The target is dihydrofolate reductase from Fusobacteriaceae, the enzyme that reduces dihydrofolate to tetrahydrofolate. The site spans helices and loops, mixing nonpolar patches with several lysines and arginines.

Target sequence: MISLIVAFDENRVIGKNNKLPWNIPEDMEKFKKATMGNIIIMGRNTFEGIGRPLPGRINIVITKDESFHYKGVEVFHSVEEALEEALKLGKEVFFIGGESIYRQVADLVDKFYISYIHGKYDGDSYFPEISLSNFQIIKEEIYDDFIYKEYEKNTLAL

Starting minibinder, 94 residues: MKKRLKEFIVKDKNGNPFTLPFIYSLEEYAELVKEFVKSDDREEMVEFIFGWIWEDVVVPRAYELSGKLSDSAMQELKRQIDERANEMLDEILQ

A model of the two together, with the target as the first chain:
């Protein structure tokens, strides 16, 4: 299963200087609960914003920098290479950002985990416009600071 | 289930106290260590606890911290998190 998890504000901001511009503990808990025990795939800038591998998950970083390495991180040079190896592990695969990675994988995603953050934050990276017309909402939770939704691809009878 | 509070305190770039609260359940951390650290190696357990504290405390505020803390204040924060991780492990193992 190929999943994408994202939080974005009313202007589709996802970050500023590779970091979250908000501090919303309930959203961080949703992220941890969804990804724990699974695979997370991110771009190098997102990894640098986090600062270290996240525990209890297989951490994959995509970068063109052939000299990049980090203890506890598996490194690949394309989305295709990373996804090919990740799918062999029999776990759910989560793309966690940033903007360039989301744009590259949008058409590959089977499940979206989306937090719609209330408000308009100052930011420099954005979630791309992606059609969800072929997806159905399977979960919705309303919080003071955000609305959380899970979307699964519609299953067509074969 | 029982929540505890730890406050990490460092100096911001202006020399003023800057406080990062860490609210946690030791029982939850003990369960996570048991589930995800498959060895009896103390260093691996401490590293796991450190990483979990980092994700709970630092990652959600990373933009704010980068603007307010010097490199030396960040190193002091890391030292305090490491110290707390060791204390938590001591309690988990007793």
């Amino acid at each position: 299963m190929i999943s994408l998890i994202v939080a974005f504000d009313e202007n589709r901001v996802i970050g500023k200087n590779n970091k979250l511009p908000w501090n919303i503990p309930e959203d961080m808990e949703k992220f941890k609960k969804a990804t724990m025990g699974n695979i997370i795939i991110m771009g190098r800038n997102t990894f640098e914003g986090i600062g270290r591998p996240l525990p209890g998950r297989i951490n994959i970083v995509i970068t063109k920098d052939e000299s990049f390495h980090y203890k506890g991180v598996e490194v690949f040079h394309s989305v295709e290479e990373a996804l090919e190896e990740a799918l062999k592990l029999g776990k759910e695969v989560f793309f966690i950002g940033g903007e360039s990675i989301y744009r590259q994988v949008a058409d590959l995603v089977d499940k979206f985990y989306i937090s719609y953050i209330h408000g308009k934050y100052d930011g420099d990276s954005y979630f791309p416009e992606i059609s969800l017309s072929n997806f159905q909402i399977i979960k919705e939770e309303i919080y003071d600071d955000f609305i959380y939704k899970e979307y699964e691809k519609n299953t067509l009878a074969l | 289930m029982k929540k505890r509070l730890k406050e990490f305190i460092v100096k911001d770039k202006n020399g003023n106290p800057f406080t990062l609260p860490f609210i946690y359940s030791l029982e939850e951390y003990a369960e996570l260590v048991k589930e995800f650290v498959k060895s009896d190696d103390r260093e691996e357990m401490v590293e796991f606890i450190f990483g979990w504290i980092w994700e709970d405390v630092v990652v959600p505020r990373a933009y704010e911290l980068s603007g307010k803390l010097s490199d030396s204040a960040m190193q002091e924060l890391k030292r305090q998190i490491d110290e707390r991780a060791n204390e938590m492990l001591d309690e988990i193992l007793q």

Each mutant is compared with the incumbent, the best design so far. All structures and outcomes here are computed predictions, and none has been checked by experiment.

The first mutant combines E55P and R61M. Binder E55 forms a salt bridge with target R57 and lies against target K32 and L54, while binder R61 touches target N23. The pair is predicted to be very harmful. No reliable complex emerges. Proline removes the charge and may distort the binder's second helix, though its effect cannot be separated from that of R61M.

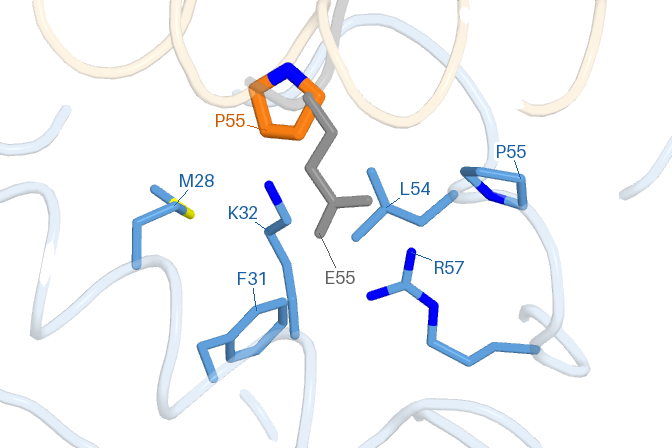
E55P near target K32, L54 and R57, with the old side chain gray, the new one orange and target residues blue. Here and below, any dashes link polar atoms that lie close in one sampled model; the discussion ignores those that don't recur across predictions.

Next, E55Y accompanies W52Y, which replaces a tryptophan resting on target K32, M36 and P55. These substitutions are also predicted to be very harmful, leaving the binder's placement uncertain. Loss of the salt bridge, altered aromatic packing or both could be responsible.

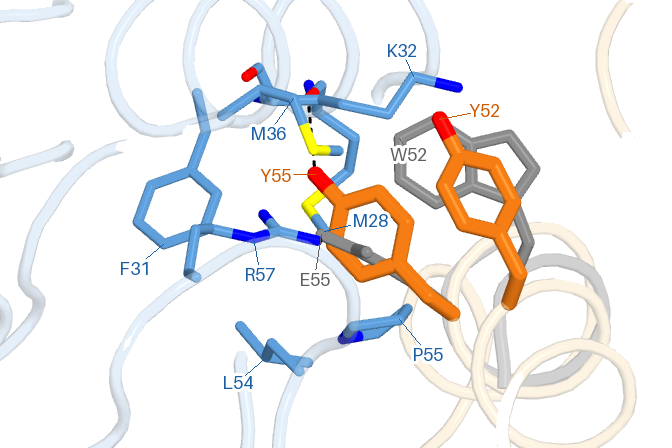
E55Y and W52Y beside target K32, M36, P55 and R57.

In the binder's third helix, Y63E replaces a ring that contacts target K16 and K19. The change is predicted to be harmless, with no advantage over the incumbent. Glutamate still touches target K19 and hydrogen-bonds to target N17, which may offset the lost packing.

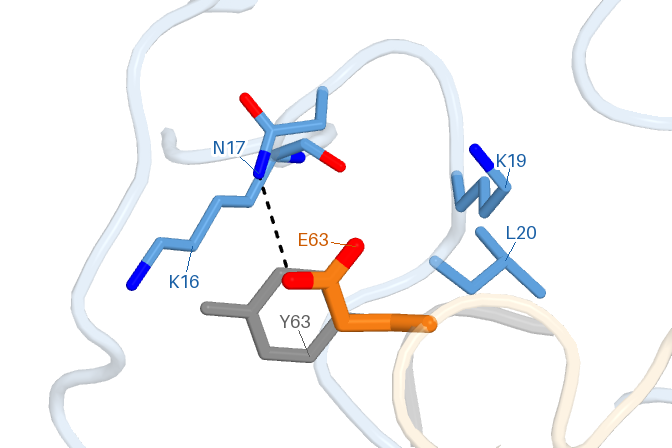
Y63E with target K16, N17 and K19.

G51Y and A62H enlarge two small binder residues: G51 only grazes target R52 and P55, and A62 meets target K19. Together they are predicted to be highly harmful. The model finds no dependable binding arrangement, perhaps because one or both rings lack room.

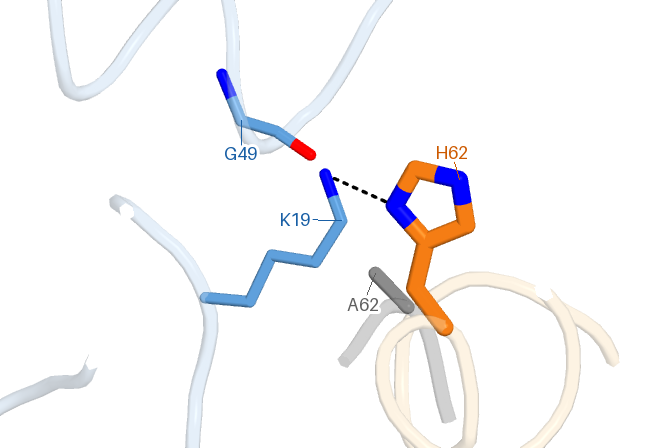
A62H near target K19 and G49.

W54F comes with S66Q. Binder W54 lies against target R52 and hydrogen-bonds to the backbone of target I50, while binder S66 touches target K19. This mutant is predicted to be harmless, and the incumbent stays. Phenylalanine loses the hydrogen bond, but both new residues keep the packing contacts, suggesting that the bond is dispensable here.

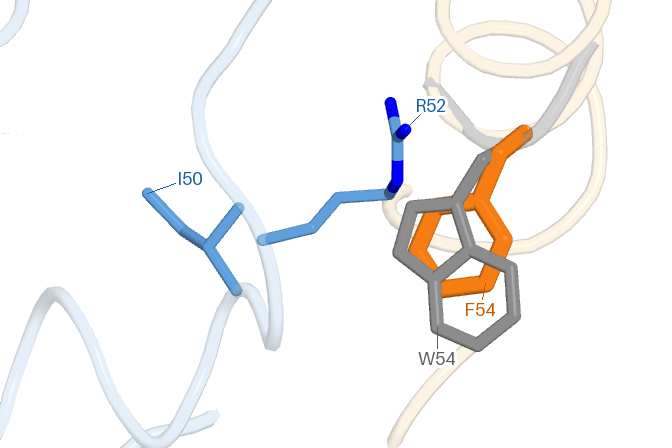
W54F beside target I50 and R52.

G51M and E55M replace the glycine near target R52 and P55 and the glutamate paired with target R57. The prediction is that they are very harmful, and no convincing complex forms. Crowding at binder position 51 and loss of charge at 55 are both plausible causes.

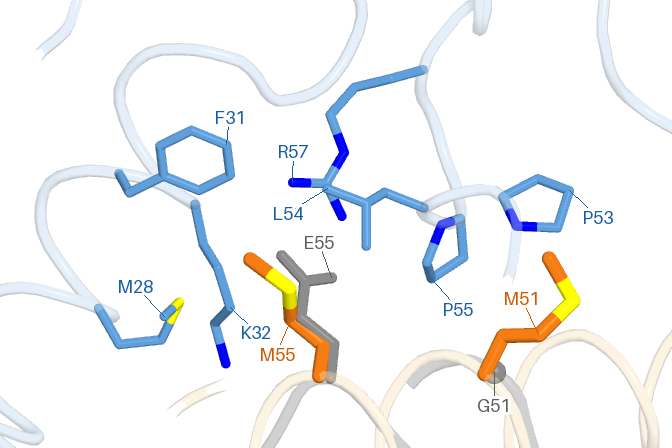
E55M and G51M among target K32, L54, P55 and R57.

D56L and R61K alter an aspartate that pairs with target K32, close to the like-charged target E29, and the arginine touching target N23. The combination is predicted to be very harmful. Lysine retains the contact with target N23, but leucine hardly reaches the target. Binder E55 also loses contact with target K32, which now pairs with binder E28. The original salt bridge may be worth more than relief from the nearby repulsion.

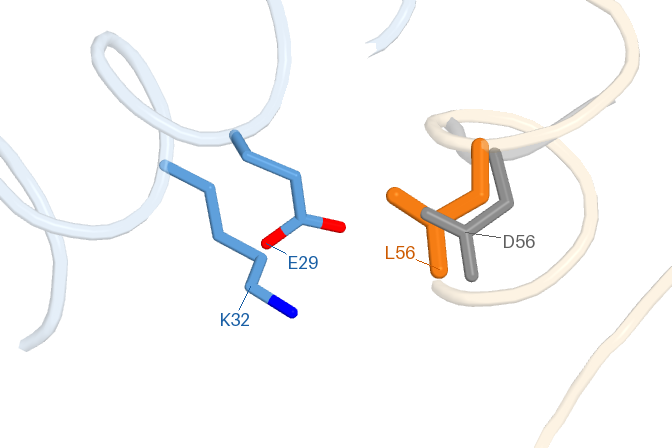
D56L with target E29 and K32.

F36A is paired with A62D. In the binder's first helix, F36 covers target M36, G37 and G56; binder A62 touches target K19. The substitutions are predicted to be strongly harmful. Aspartate gains a salt bridge to target K19, but alanine at 36 makes no lasting contact. Lost nonpolar packing may outweigh the new charge pair, although neither change is tested alone.

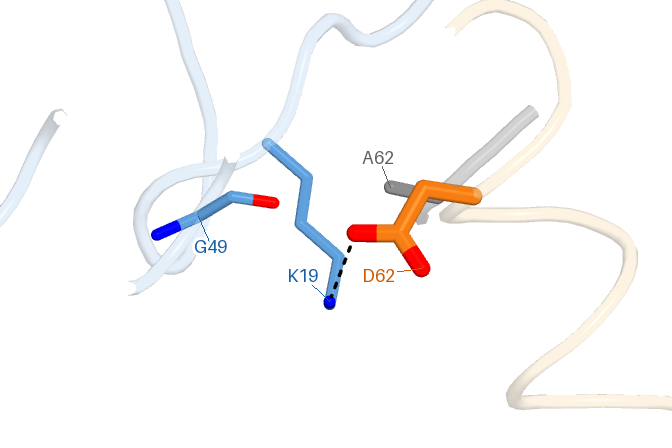
A62D near target K19 and G49.

F48I and Y63R replace two aromatic residues, the first against target P55 and the second against target K16 and K19. This pair is predicted to be very harmful, and the binder cannot be placed with confidence. Isoleucine may fit the proline poorly, or arginine may be repelled by the lysines.

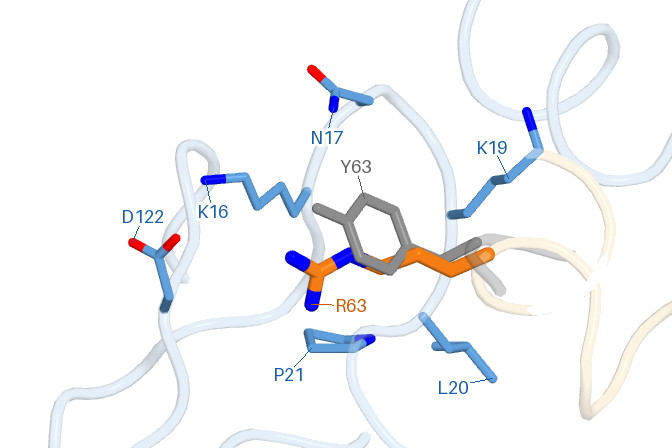
Y63R among target K16, N17, K19 and D122.

F50Y adds a hydroxyl to a ring in the second helix that rests against target R52. It is predicted to be helpful, and this mutant becomes the incumbent. Tyrosine keeps the same partner. A more polar ring edge may suit the arginine's surroundings, but the contacts alone do not explain the gain.

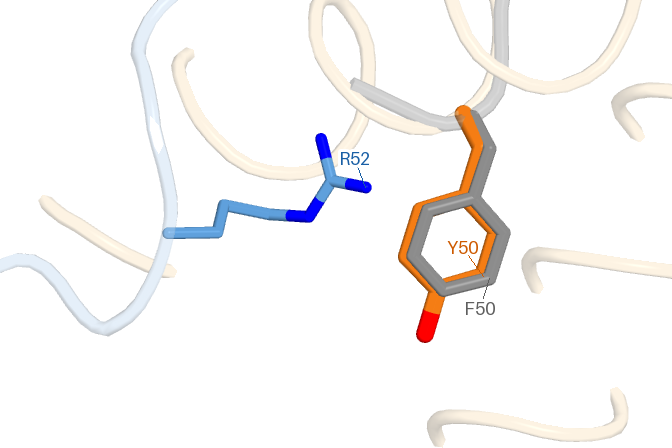
F50Y beside target R52.

On that background, E47D shortens an acid paired with target R52, and R61N replaces the loop arginine touching target N23. Together they are predicted to be helpful, and both are carried forward. Aspartate preserves the salt bridge, and asparagine hydrogen-bonds to target N23. Binder F48, V59 and P60 gain contacts with target M36, I50 and N23, respectively. Shorter side chains may let the surfaces settle closer, though the credit belongs to the pair.

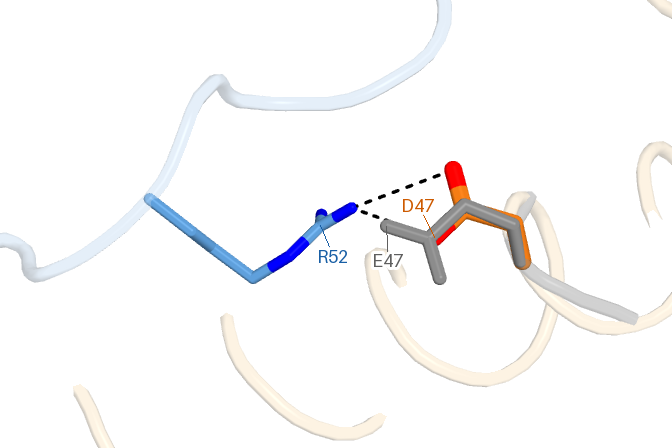
E47D with target R52.

P60I changes the binder loop proline that now meets target N23. The substitution is predicted to be harmless but is not retained. Isoleucine reaches target N23, P25 and M28, while binder Y63 loses contact with target K19, so gain and loss may cancel.

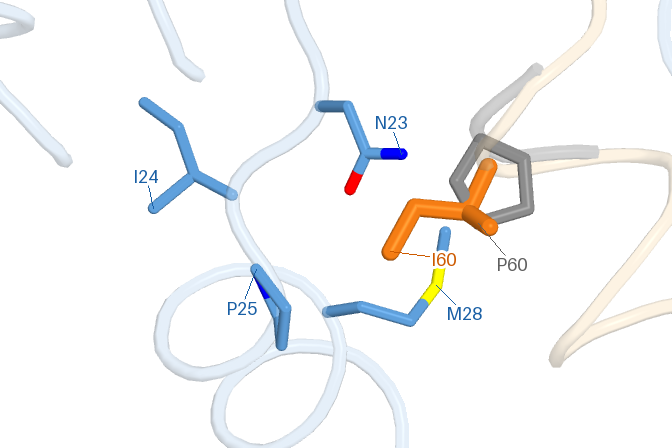
P60I near target N23, P25 and M28.

W52L and G67Q replace the tryptophan on target K32, M36 and P55 and a third-helix glycine with no persistent target contact. The mutant is predicted to be helpful and takes over as incumbent. Leucine touches only target P55, and glutamine finds no steady partner. Binder L32 gains target M36, binder F48 shifts from target M36 to G56, and binder P60 leaves target N23. Leucine may allow better repacking, or glutamine may stabilize the helix.

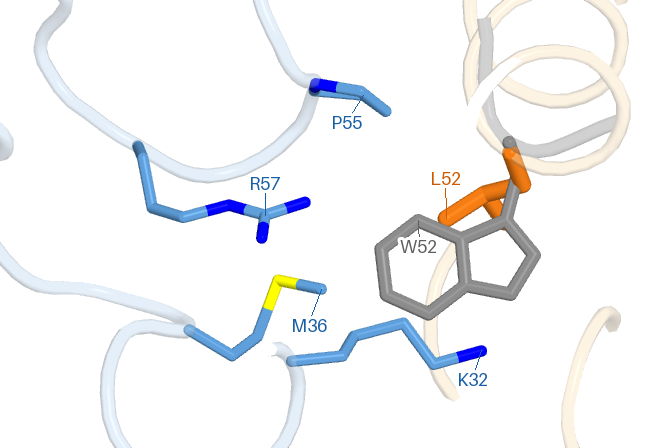
W52L among target K32, M36 and P55.

P21D alters a binder strand position without a steady target contact, while Y63F removes the hydroxyl from a tyrosine now touching target K16, N17 and K19. The pair is predicted to be harmless, leaving the incumbent in place. Aspartate stays out of the interface, and phenylalanine keeps only target K16. In possible compensation, binder V59 gains target M28, and binder E28 no longer lies close to the like-charged target E29.

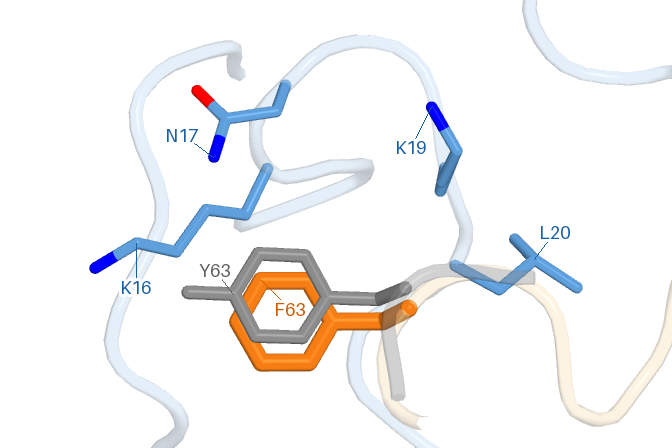
Y63F with target K16, N17 and K19.

E55M now accompanies Q75R. Binder E55 still pairs with target R57 and touches target K32 and L54, whereas binder Q75 has no regular partner on the target. This mutant is predicted to be harmful and is set aside. Methionine lies against all three target residues but cannot form the salt bridge, and the new arginine makes no lasting contact. The lost charge pair is the likelier cause, consistent with the decline in every mutant replacing binder E55.

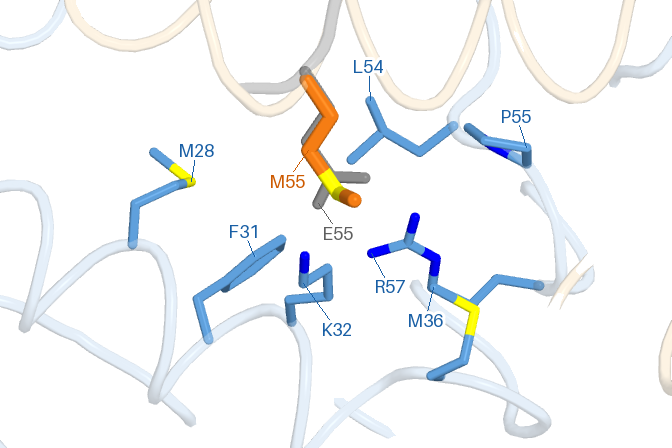
E55M beside target K32, L54 and R57.

V59W enlarges a loop valine touching target I50, and N86E changes a fourth-helix residue with no steady target contact. These substitutions are predicted to be harmless, and the incumbent stands. Tryptophan spreads across target M28, F31, I50 and L54, while glutamate stays out of the interface. The contacts do not explain why the broader packing brings no benefit.

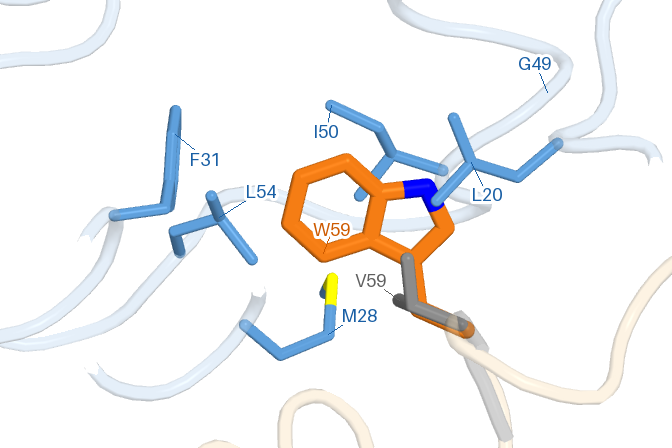
V59W among target M28, F31, I50 and L54.

The best design overall carries E47D, F50Y, W52L, R61N and G67Q. It is predicted to be far better than the start, and its interface is modelled with confidence.

Final sequence: MKKRLKEFIVKDKNGNPFTLPFIYSLEEYAELVKEFVKSDDREEMVDFIYGLIWEDVVVPNAYELSQKLSDSAMQELKRQIDERANEMLDEILQ

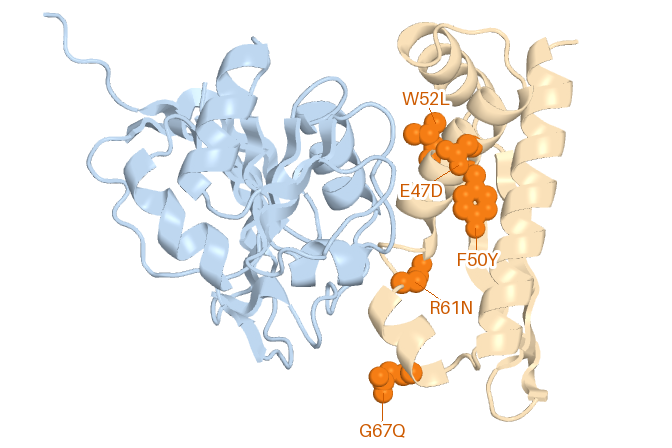
The final complex, with the target pale blue, the binder pale orange and side chains that differ from the start as orange spheres.

Against this target, the predictions favor acidic side chains facing the site's positive charges: binder D47 with target R52, binder E55 with target R57, and binder D56 with target K32. They also favor nonpolar cover over target M36, G37, P55 and G56, supplied by binder L32, F36, F48 and L52, with leucine sufficient at 52. Aromatic rings at binder positions 50 and 54 suit target R52; tyrosine is preferred to phenylalanine at 50, and either tryptophan or phenylalanine serves at 54. A short polar residue at binder position 61 suits target N23.

Binder positions 59, 60, 63 and 66 accept some variation, but extra contacts there need not improve the design. The predictions argue against removing the acids at binder positions 55 and 56, trimming the rings at 36 and 48, enlarging 51 or 62, and placing a positive charge at 63. Each of these cautions is inferred from paired substitutions, so the cost of any single change remains uncertain.